The target is a DUF1896 domain-containing protein from Bacteroidales.

Target sequence: MLEQFLNEHHPDRVNDTSFIVSRAEEALNVYADAIRNGSSHLDAENLASEILYNGLNFSTYDMIMEVLWNEFSDTIPQGLAERLAAILLGNTAVRKAFAQYRTDDGFDSTPEYDLLYTELTGTIRLVIEWNELPVLKARH

Starting nanobody, numbered sequentially along the chain: DVQLQESGGGLVQAGGSLRLSCAASGSVLSIVIMGWWRQAPGKEREFVARIIAGEYTELADSVKGRFTISIDSAENTLALQMNRLKPEDTAVYYCFAQDSDVYWGQGTQVTVSS

Predicted structure:
Amino acid sequence: MLEQFLNEHHPDRVNDTSFIVSRAEEALNVYADAIRNGSSHLDAENLASEILYNGLNFSTYDMIMEVLWNEFSDTIPQGLAERLAAILLGNTAVRKAFAQYRTDDGFDSTPEYDLLYTELTGTIRLVIEWNELPVLKARH
Amino acid sequence: DVQLQESGGGLVQAGGSLRLSCAASGSVLSIVIMGWWRQAPGKEREFVARIIAGEYTELADSVKGRFTISIDSAENTLALQMNRLKPEDTAVYYCFAQDSDVYWGQGTQVTVSS
């Protein structure tokens, strides 16, 4: 179900009820049309699935989780990663990093993914590491 | 930009308690790290406590067991409960928030008399 997929991979979109209902209705219509036109149930399911998940196959949340898991496992406690990733998804510096690219379906297969991964690692390190005195950049 | 405003400082006798609050202009639950630093006269600022992602807390060794940091989501504030205060806790206490940048409040004076 789309709701569970959004909860797992796009938690920032799980409450967009009108998007969810509209996409589910579109997928059902595509399924029904495929069956009506003689497609197998398997082919109809594949077409409906393509509609249901279009533009959702790359997840900025999953990329943040991968960076946290791979690069910060010694820094952050077990069990904090999901909460931290959800907060970082809305973080201004992290959003600016993602905004440099078209992060649509297939982005994780492009060379730009590796560039963004490196940038995100540095961005998140600055956000969560504070071994320097914060007063050096403080705004009074 | 995050704007921070401390309150709750004052004069208290040794062994007493105070509760500091820090109001934020945005949701405290959306800020990666919030916390408290303090600065005694003639000394560098020192870390007191922080809360990461609204859940994970760390306290300086000098205040463990006496201070508690928490978020009050209903009031949208960061709080520092200070118990069993000692004269060496006398300082200006600063709220900070760390997100895209680091933001500081103006500070609130805590004075612990012997």

Every structure here is a prediction, and each verdict on binding is computed from the modelled interface rather than measured.

## Design 1

Problem: In the nanobody, Leu29 grazes target Arg83 and Ile87, Ile33 rests on target Ile128, Tyr56 covers target Pro77 and Leu80, and Ser100 hydrogen-bonds to the target backbone at Ala93. What follows from mutating Leu29 to Val, Ile33 to Leu, Tyr56 to Lys and Ser100 to Glu?

Solution: Predicted binding is much weaker, so the starting sequence remains the working design. No reliable pose emerges. Putting charged lysine on a nonpolar patch may contribute, but no mutation is tested alone.

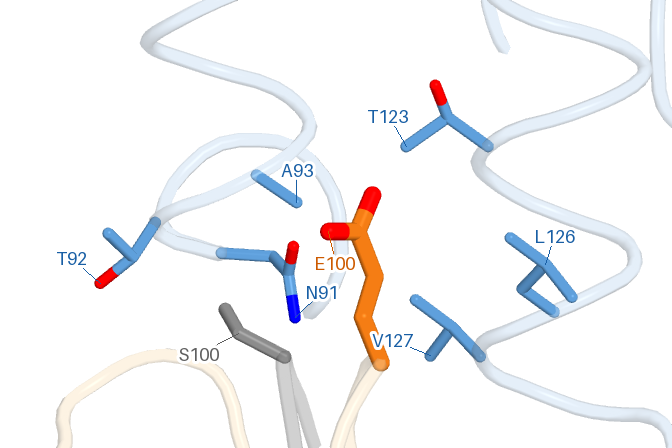
Ser100 to Glu, overlaid on the earlier pose near target Asn91, Ala93 and Val127, with the old side chain gray, the new one orange and target residues blue. Here and below, any dashes link polar atoms that lie close in one sampled model; the text goes by what most predictions agree on, which may be fewer bonds.

## Design 2

Problem: Binder Ala53 touches target Leu80 and Leu84, and its backbone hydrogen-bonds to target Arg83, which also forms a salt bridge with binder Glu55. Binder Phe96 and Tyr103 make no consistent contact. How do Ala53 to Ile, Glu55 to Trp, Phe96 to Ile and Tyr103 to Asp fare?

Solution: The design ranks far lower and is dropped. Its placement is uncertain, though tryptophan cannot keep the salt bridge and isoleucine may crowd the target helix.

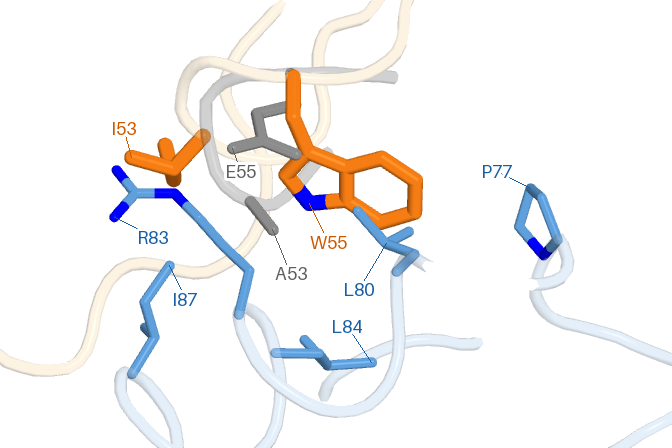
Glu55 to Trp and Ala53 to Ile, overlaid on the earlier pose beside target Leu80, Arg83 and Leu84.

## Design 3

Problem: Binder Leu29 lightly brushes target Arg83 and Ile87, while binder Ile33 meets target Ile128. What about Leu29 to Asp with Ile33 to Thr?

Solution: This is a predicted loss, and neither mutation is kept. The complex cannot be modelled with confidence. Both mutations add polarity, and threonine may be a poorer partner for the target's isoleucine.

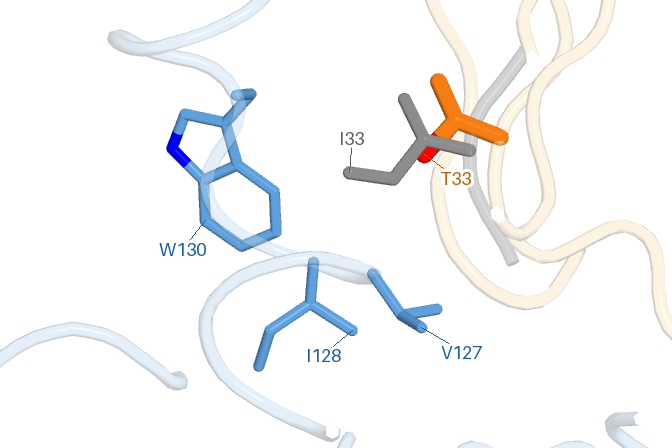
Ile33 to Thr, with target Val127, Ile128 and Trp130.

## Design 4

Problem: Binder Leu29 and Ile31 skim target Ile87, the former also grazing target Arg83. Binder Phe96 lacks a regular partner, and binder Gln98 hydrogen-bonds to the target backbone at Val127 and Glu129. What comes of Leu29 to Gln, Ile31 to Thr, Phe96 to Trp and Gln98 to Asn?

Solution: A large predicted gain makes this the working design. Binder Trp96 lies against target Trp130, while Asn98 touches target Val127 and hydrogen-bonds to its backbone. The backbone of binder Gln29 bonds to target Arg83, and Thr31 still only skims target Ile87.

The pose also shifts. Binder Val32 reaches target Leu88, binder Glu55 meets target Leu80, and binder Arg50 bonds to the target backbone at Ile128, while binder Val102 leaves target Pro134. The larger ring and shorter amide may let the nanobody seat better, but the four mutations share the credit.

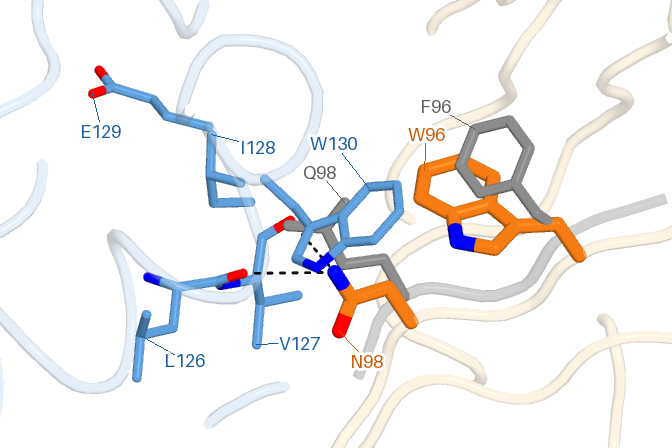
Gln98 to Asn and Phe96 to Trp, along target residues Leu126 through Trp130.

## Design 5

Problem: Binder Thr31 has only a glancing contact with target Ile87, and binder Asn98 engages target Val127. What does reverting them do, Thr31 to Ile and Asn98 to Gln?

Solution: The result is a far poorer predicted binder, so Thr31 and Asn98 stay. It has no dependable pose. Gln29 and Trp96 are evidently not enough alone. Asn98, with its backbone hydrogen bond, is the likelier missing piece, although Thr31 may matter too.

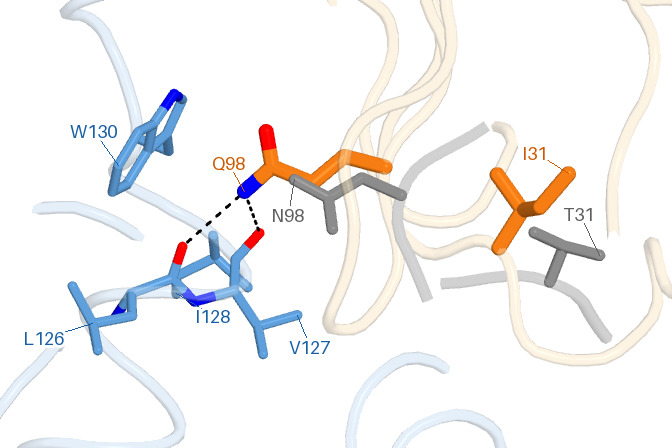
Asn98 to Gln and Thr31 to Ile, with target Leu126, Val127 and Trp130.

## Design 6

Problem: Binder Val32 nestles against target Leu88 and Val127, and binder Val102 now touches target Trp130. How does the design respond to Val32 to Tyr and Val102 to Thr?

Solution: The pair is predicted to be very damaging and is discarded. No clear binding arrangement is found. Tyrosine may be too large for the space between two target helices, and threonine puts a hydroxyl into a nonpolar contact.

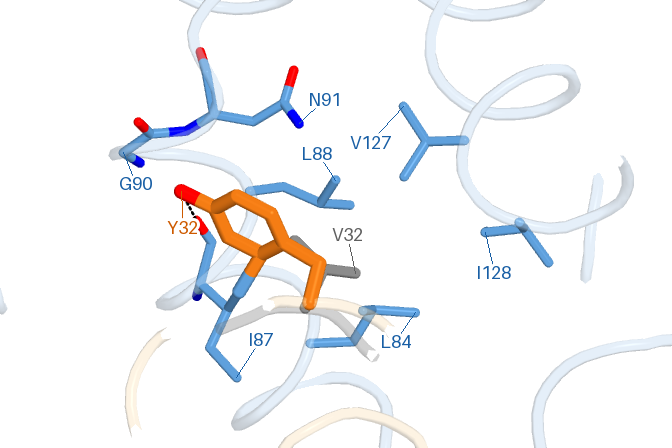
Val32 to Tyr, among target Ile87, Leu88 and Val127.

## Design 7

Problem: Binder Ser100 sits against target Thr92, hydrogen-bonding to target Asn91 and the backbone of Thr92 and Ala93. Binder Val102 contacts target Trp130. What happens with Ser100 to Gln and Val102 to Ala?

Solution: Predicted binding is far weaker, and the working design stands. Gln100 touches target Ala93 without serine's hydrogen bonds, Ala102 meets target Pro134 in place of Trp130, and binder Glu55 loses target Leu80. Either the missing bonds or the reduced cover on the target's tryptophan could be responsible.

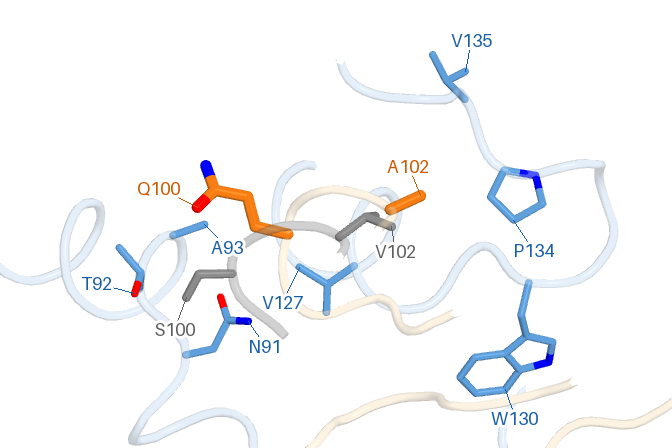
Ser100 to Gln and Val102 to Ala, with target Asn91, Ala93, Trp130 and Pro134.

## Design 8

Problem: Binder Tyr56 lies across target Pro77 and Leu80, and binder Asn98 bonds to the target backbone at Val127. Where do Tyr56 to Arg and Asn98 to Met leave the design?

Solution: It ranks far lower and is set aside. The pose is too uncertain to read, but methionine cannot replace the amide's hydrogen bond, and arginine probably suits the nonpolar patch less than a ring does.

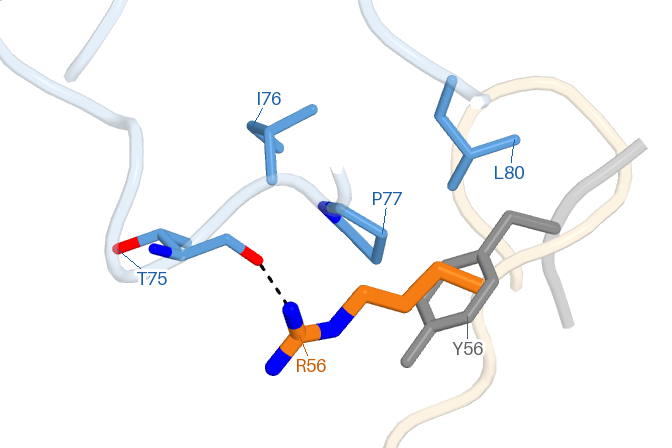
Tyr56 to Arg, near target Pro77 and Leu80.

## Design 9

Problem: Binder Ile33 presses on target Val127 and Ile128. Binder Thr31, Gly54 and Glu58 just reach target Ile87, Arg83 and Thr75, respectively. What is the effect of Thr31 to Pro, Ile33 to Tyr, Gly54 to Gln and Glu58 to Ser?

Solution: The predicted loss is large, and nothing carries forward. With no trustworthy pose, the cause stays open. Tyrosine may be too bulky, and adding proline or removing glycine could distort the binding loops.

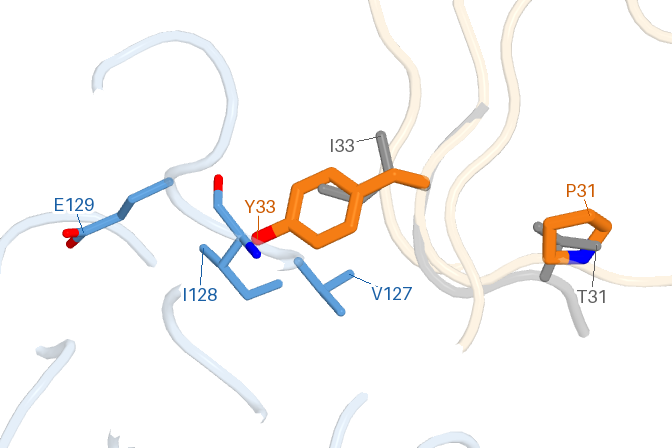
Ile33 to Tyr and Thr31 to Pro, overlaid on the earlier pose with target Val127, Ile128 and Glu129.

## Design 10

Problem: Binder Asn98 hydrogen-bonds to target Val127, and its neighbour Asp99 brushes target Asn91 and Val127. How do Asn98 to Phe and Asp99 to Lys compare?

Solution: They give a much poorer predicted binder and are not kept. The nanobody finds no convincing placement. Every design that replaces Asn98 has lost so far, suggesting that the short amide matters, though the charge reversal may also hurt here.

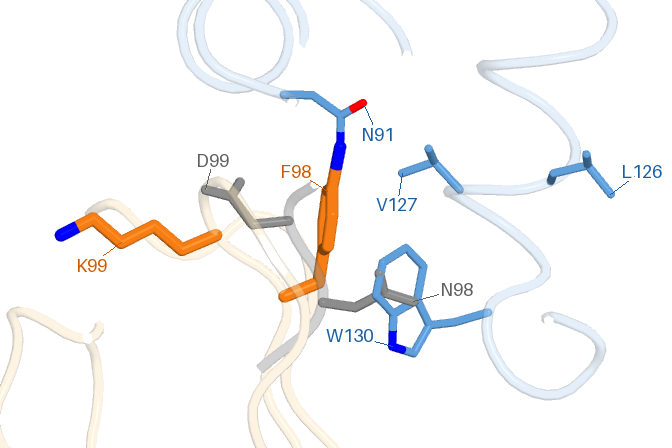
Asn98 to Phe and Asp99 to Lys, with target Asn91, Val127 and Trp130.

## Design 11

Problem: Binder Ile33 contacts target Val127 and Ile128, while binder Ser100 hydrogen-bonds along target Asn91 to Ala93. What results from Ile33 to Val and Ser100 to His?

Solution: The pair is predicted to be advantageous and joins the working design. Val33 keeps isoleucine's partners. His100 gives up serine's hydrogen bonds but fits against target Ala93, Thr123, Leu126 and Val127. The ring's reach across this mostly nonpolar surface plausibly explains the gain, although valine may contribute.

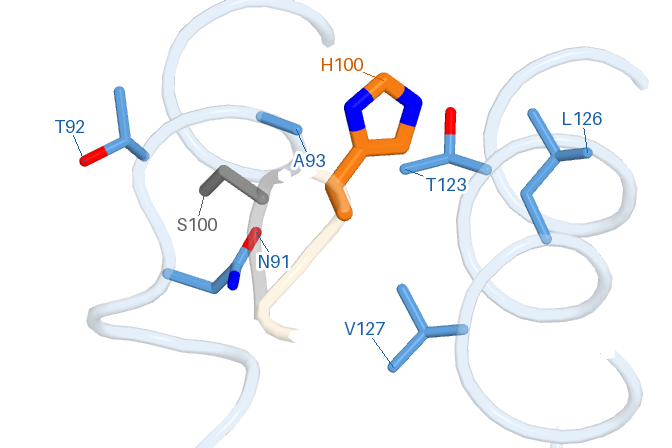
Ser100 to His, beside target Ala93, Thr123, Leu126 and Val127.

## Design 12

Problem: Binder Glu55 touches target Leu80 and forms a salt bridge with target Arg83, while binder Tyr56 covers target Pro77 and Leu80. What about Glu55 to Asp with Tyr56 to Ile?

Solution: This design ranks far below the working design, which is retained. Its binding geometry is unresolved. Aspartate keeps the charge but may lack the reach, and isoleucine, though nonpolar, lacks tyrosine's broad face.

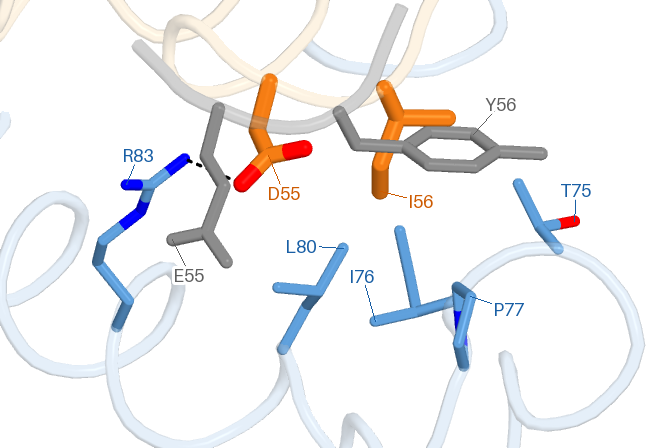
Tyr56 to Ile and Glu55 to Asp, with target Pro77, Leu80 and Arg83.

## Design 13

Problem: Binder Ile52 leans on target Leu80, and binder Trp96 on target Trp130. What do Ile52 to Tyr and Trp96 to Leu bring?

Solution: They bring a large predicted loss and are dropped. Tyr52 moves to target Ile128 and bonds to its backbone, while Leu96 touches target Trp130 and Pro134. Binder Gln29 gains a backbone bond to target Arg83. However, binder Arg50 loses its bond to target Ile128, binder Ala53 leaves target Leu84, and binder Val33 trades target Val127 for Trp130. The new contacts seem to displace more useful ones.

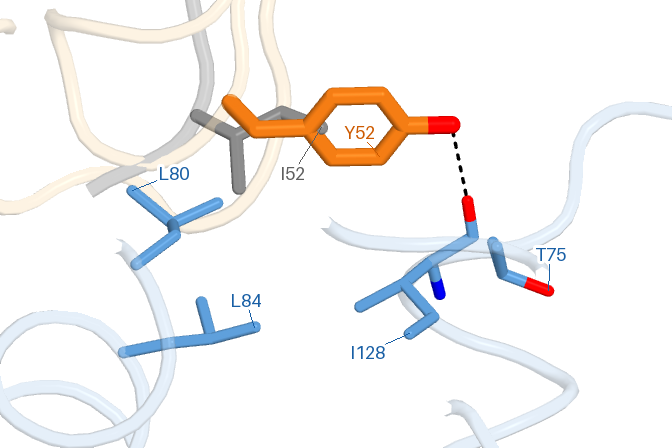
Ile52 to Tyr, with target Leu80, Leu84 and Ile128.

## Design 14

Problem: Binder Ser30 grazes target Ile87, and binder Val32 sits against target Leu88 and Val127. How do Ser30 to Ala and Val32 to Leu fare?

Solution: Predicted binding is much weaker, so neither is adopted. Ala30 remains peripheral, and Leu32 adds target Ile87 to valine's contacts. Yet binder His100 loses target Leu126 and Val127, and binder Glu55 loses target Leu80. Extra bulk at position 32 may prop the interface open, which would also fit the earlier tyrosine result.

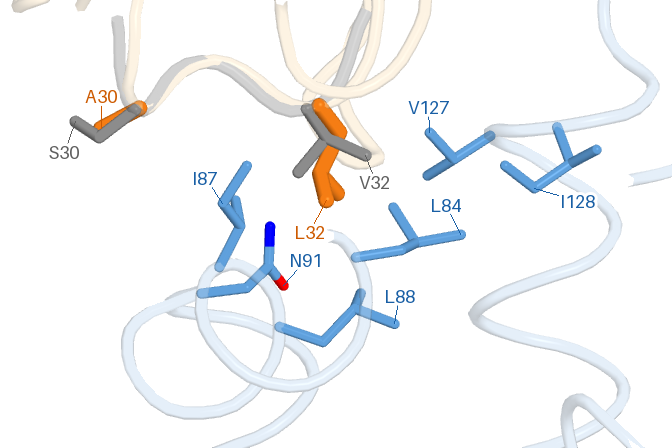
Val32 to Leu and Ser30 to Ala, with target Ile87, Leu88 and Val127.

## Design 15

Problem: Binder Arg50 hydrogen-bonds to target Asn131 and the backbone of target Ile128. Binder Ala53 tucks against target Arg83 and Leu84, its backbone bonding to that arginine. What follows from Arg50 to His and Ala53 to Val?

Solution: The mutations are predicted to be strongly damaging and are left out. No credible pose is available, but histidine is probably too short for arginine's bonds, and valine, like isoleucine earlier, may crowd the helix.

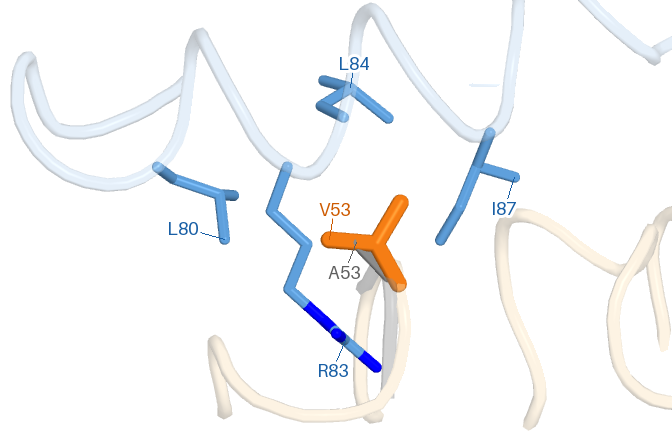
Ala53 to Val, overlaid on the earlier pose near target Leu80, Arg83 and Leu84.

## What the predictions favor

Design 11 is the best overall and ranks far higher than the start, with a moderately confident predicted interface. It carries Leu29 to Gln, Ile31 to Thr, Ile33 to Val, Phe96 to Trp, Gln98 to Asn and Ser100 to His.

Final sequence: DVQLQESGGGLVQAGGSLRLSCAASGSVQSTVVMGWWRQAPGKEREFVARIIAGEYTELADSVKGRFTISIDSAENTLALQMNRLKPEDTAVYYCWANDHDVYWGQGTQVTVSS

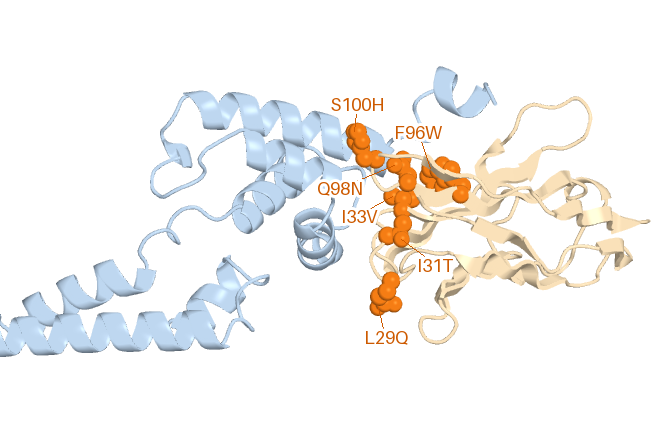
The whole final complex, with the target pale blue, the binder pale orange and side chains that differ from the start as orange spheres.

Because mutations always come in groups, preferences at single positions are inferences. Around target Val127 and Ile128, the predictions favor compact nonpolar binder residues: valine at 32, and valine or isoleucine at 33. They also favor binder Asn98 and Arg50 for hydrogen bonds to the target backbone there. Binder His100 covers the neighbouring surface, and binder Trp37, Trp96, Val102 and Trp104 cluster around target Trp130.

Along target Pro77 to Leu84, the favored binder has nonpolar Ile52, small Ala53, aromatic Tyr56 and the long acidic side chain of Glu55 for target Arg83. The predictions argue against added bulk at binder positions 32, 33, 52 and 53, positive charge at 56, larger side chains at 98, and shorter ones at 50 and 55.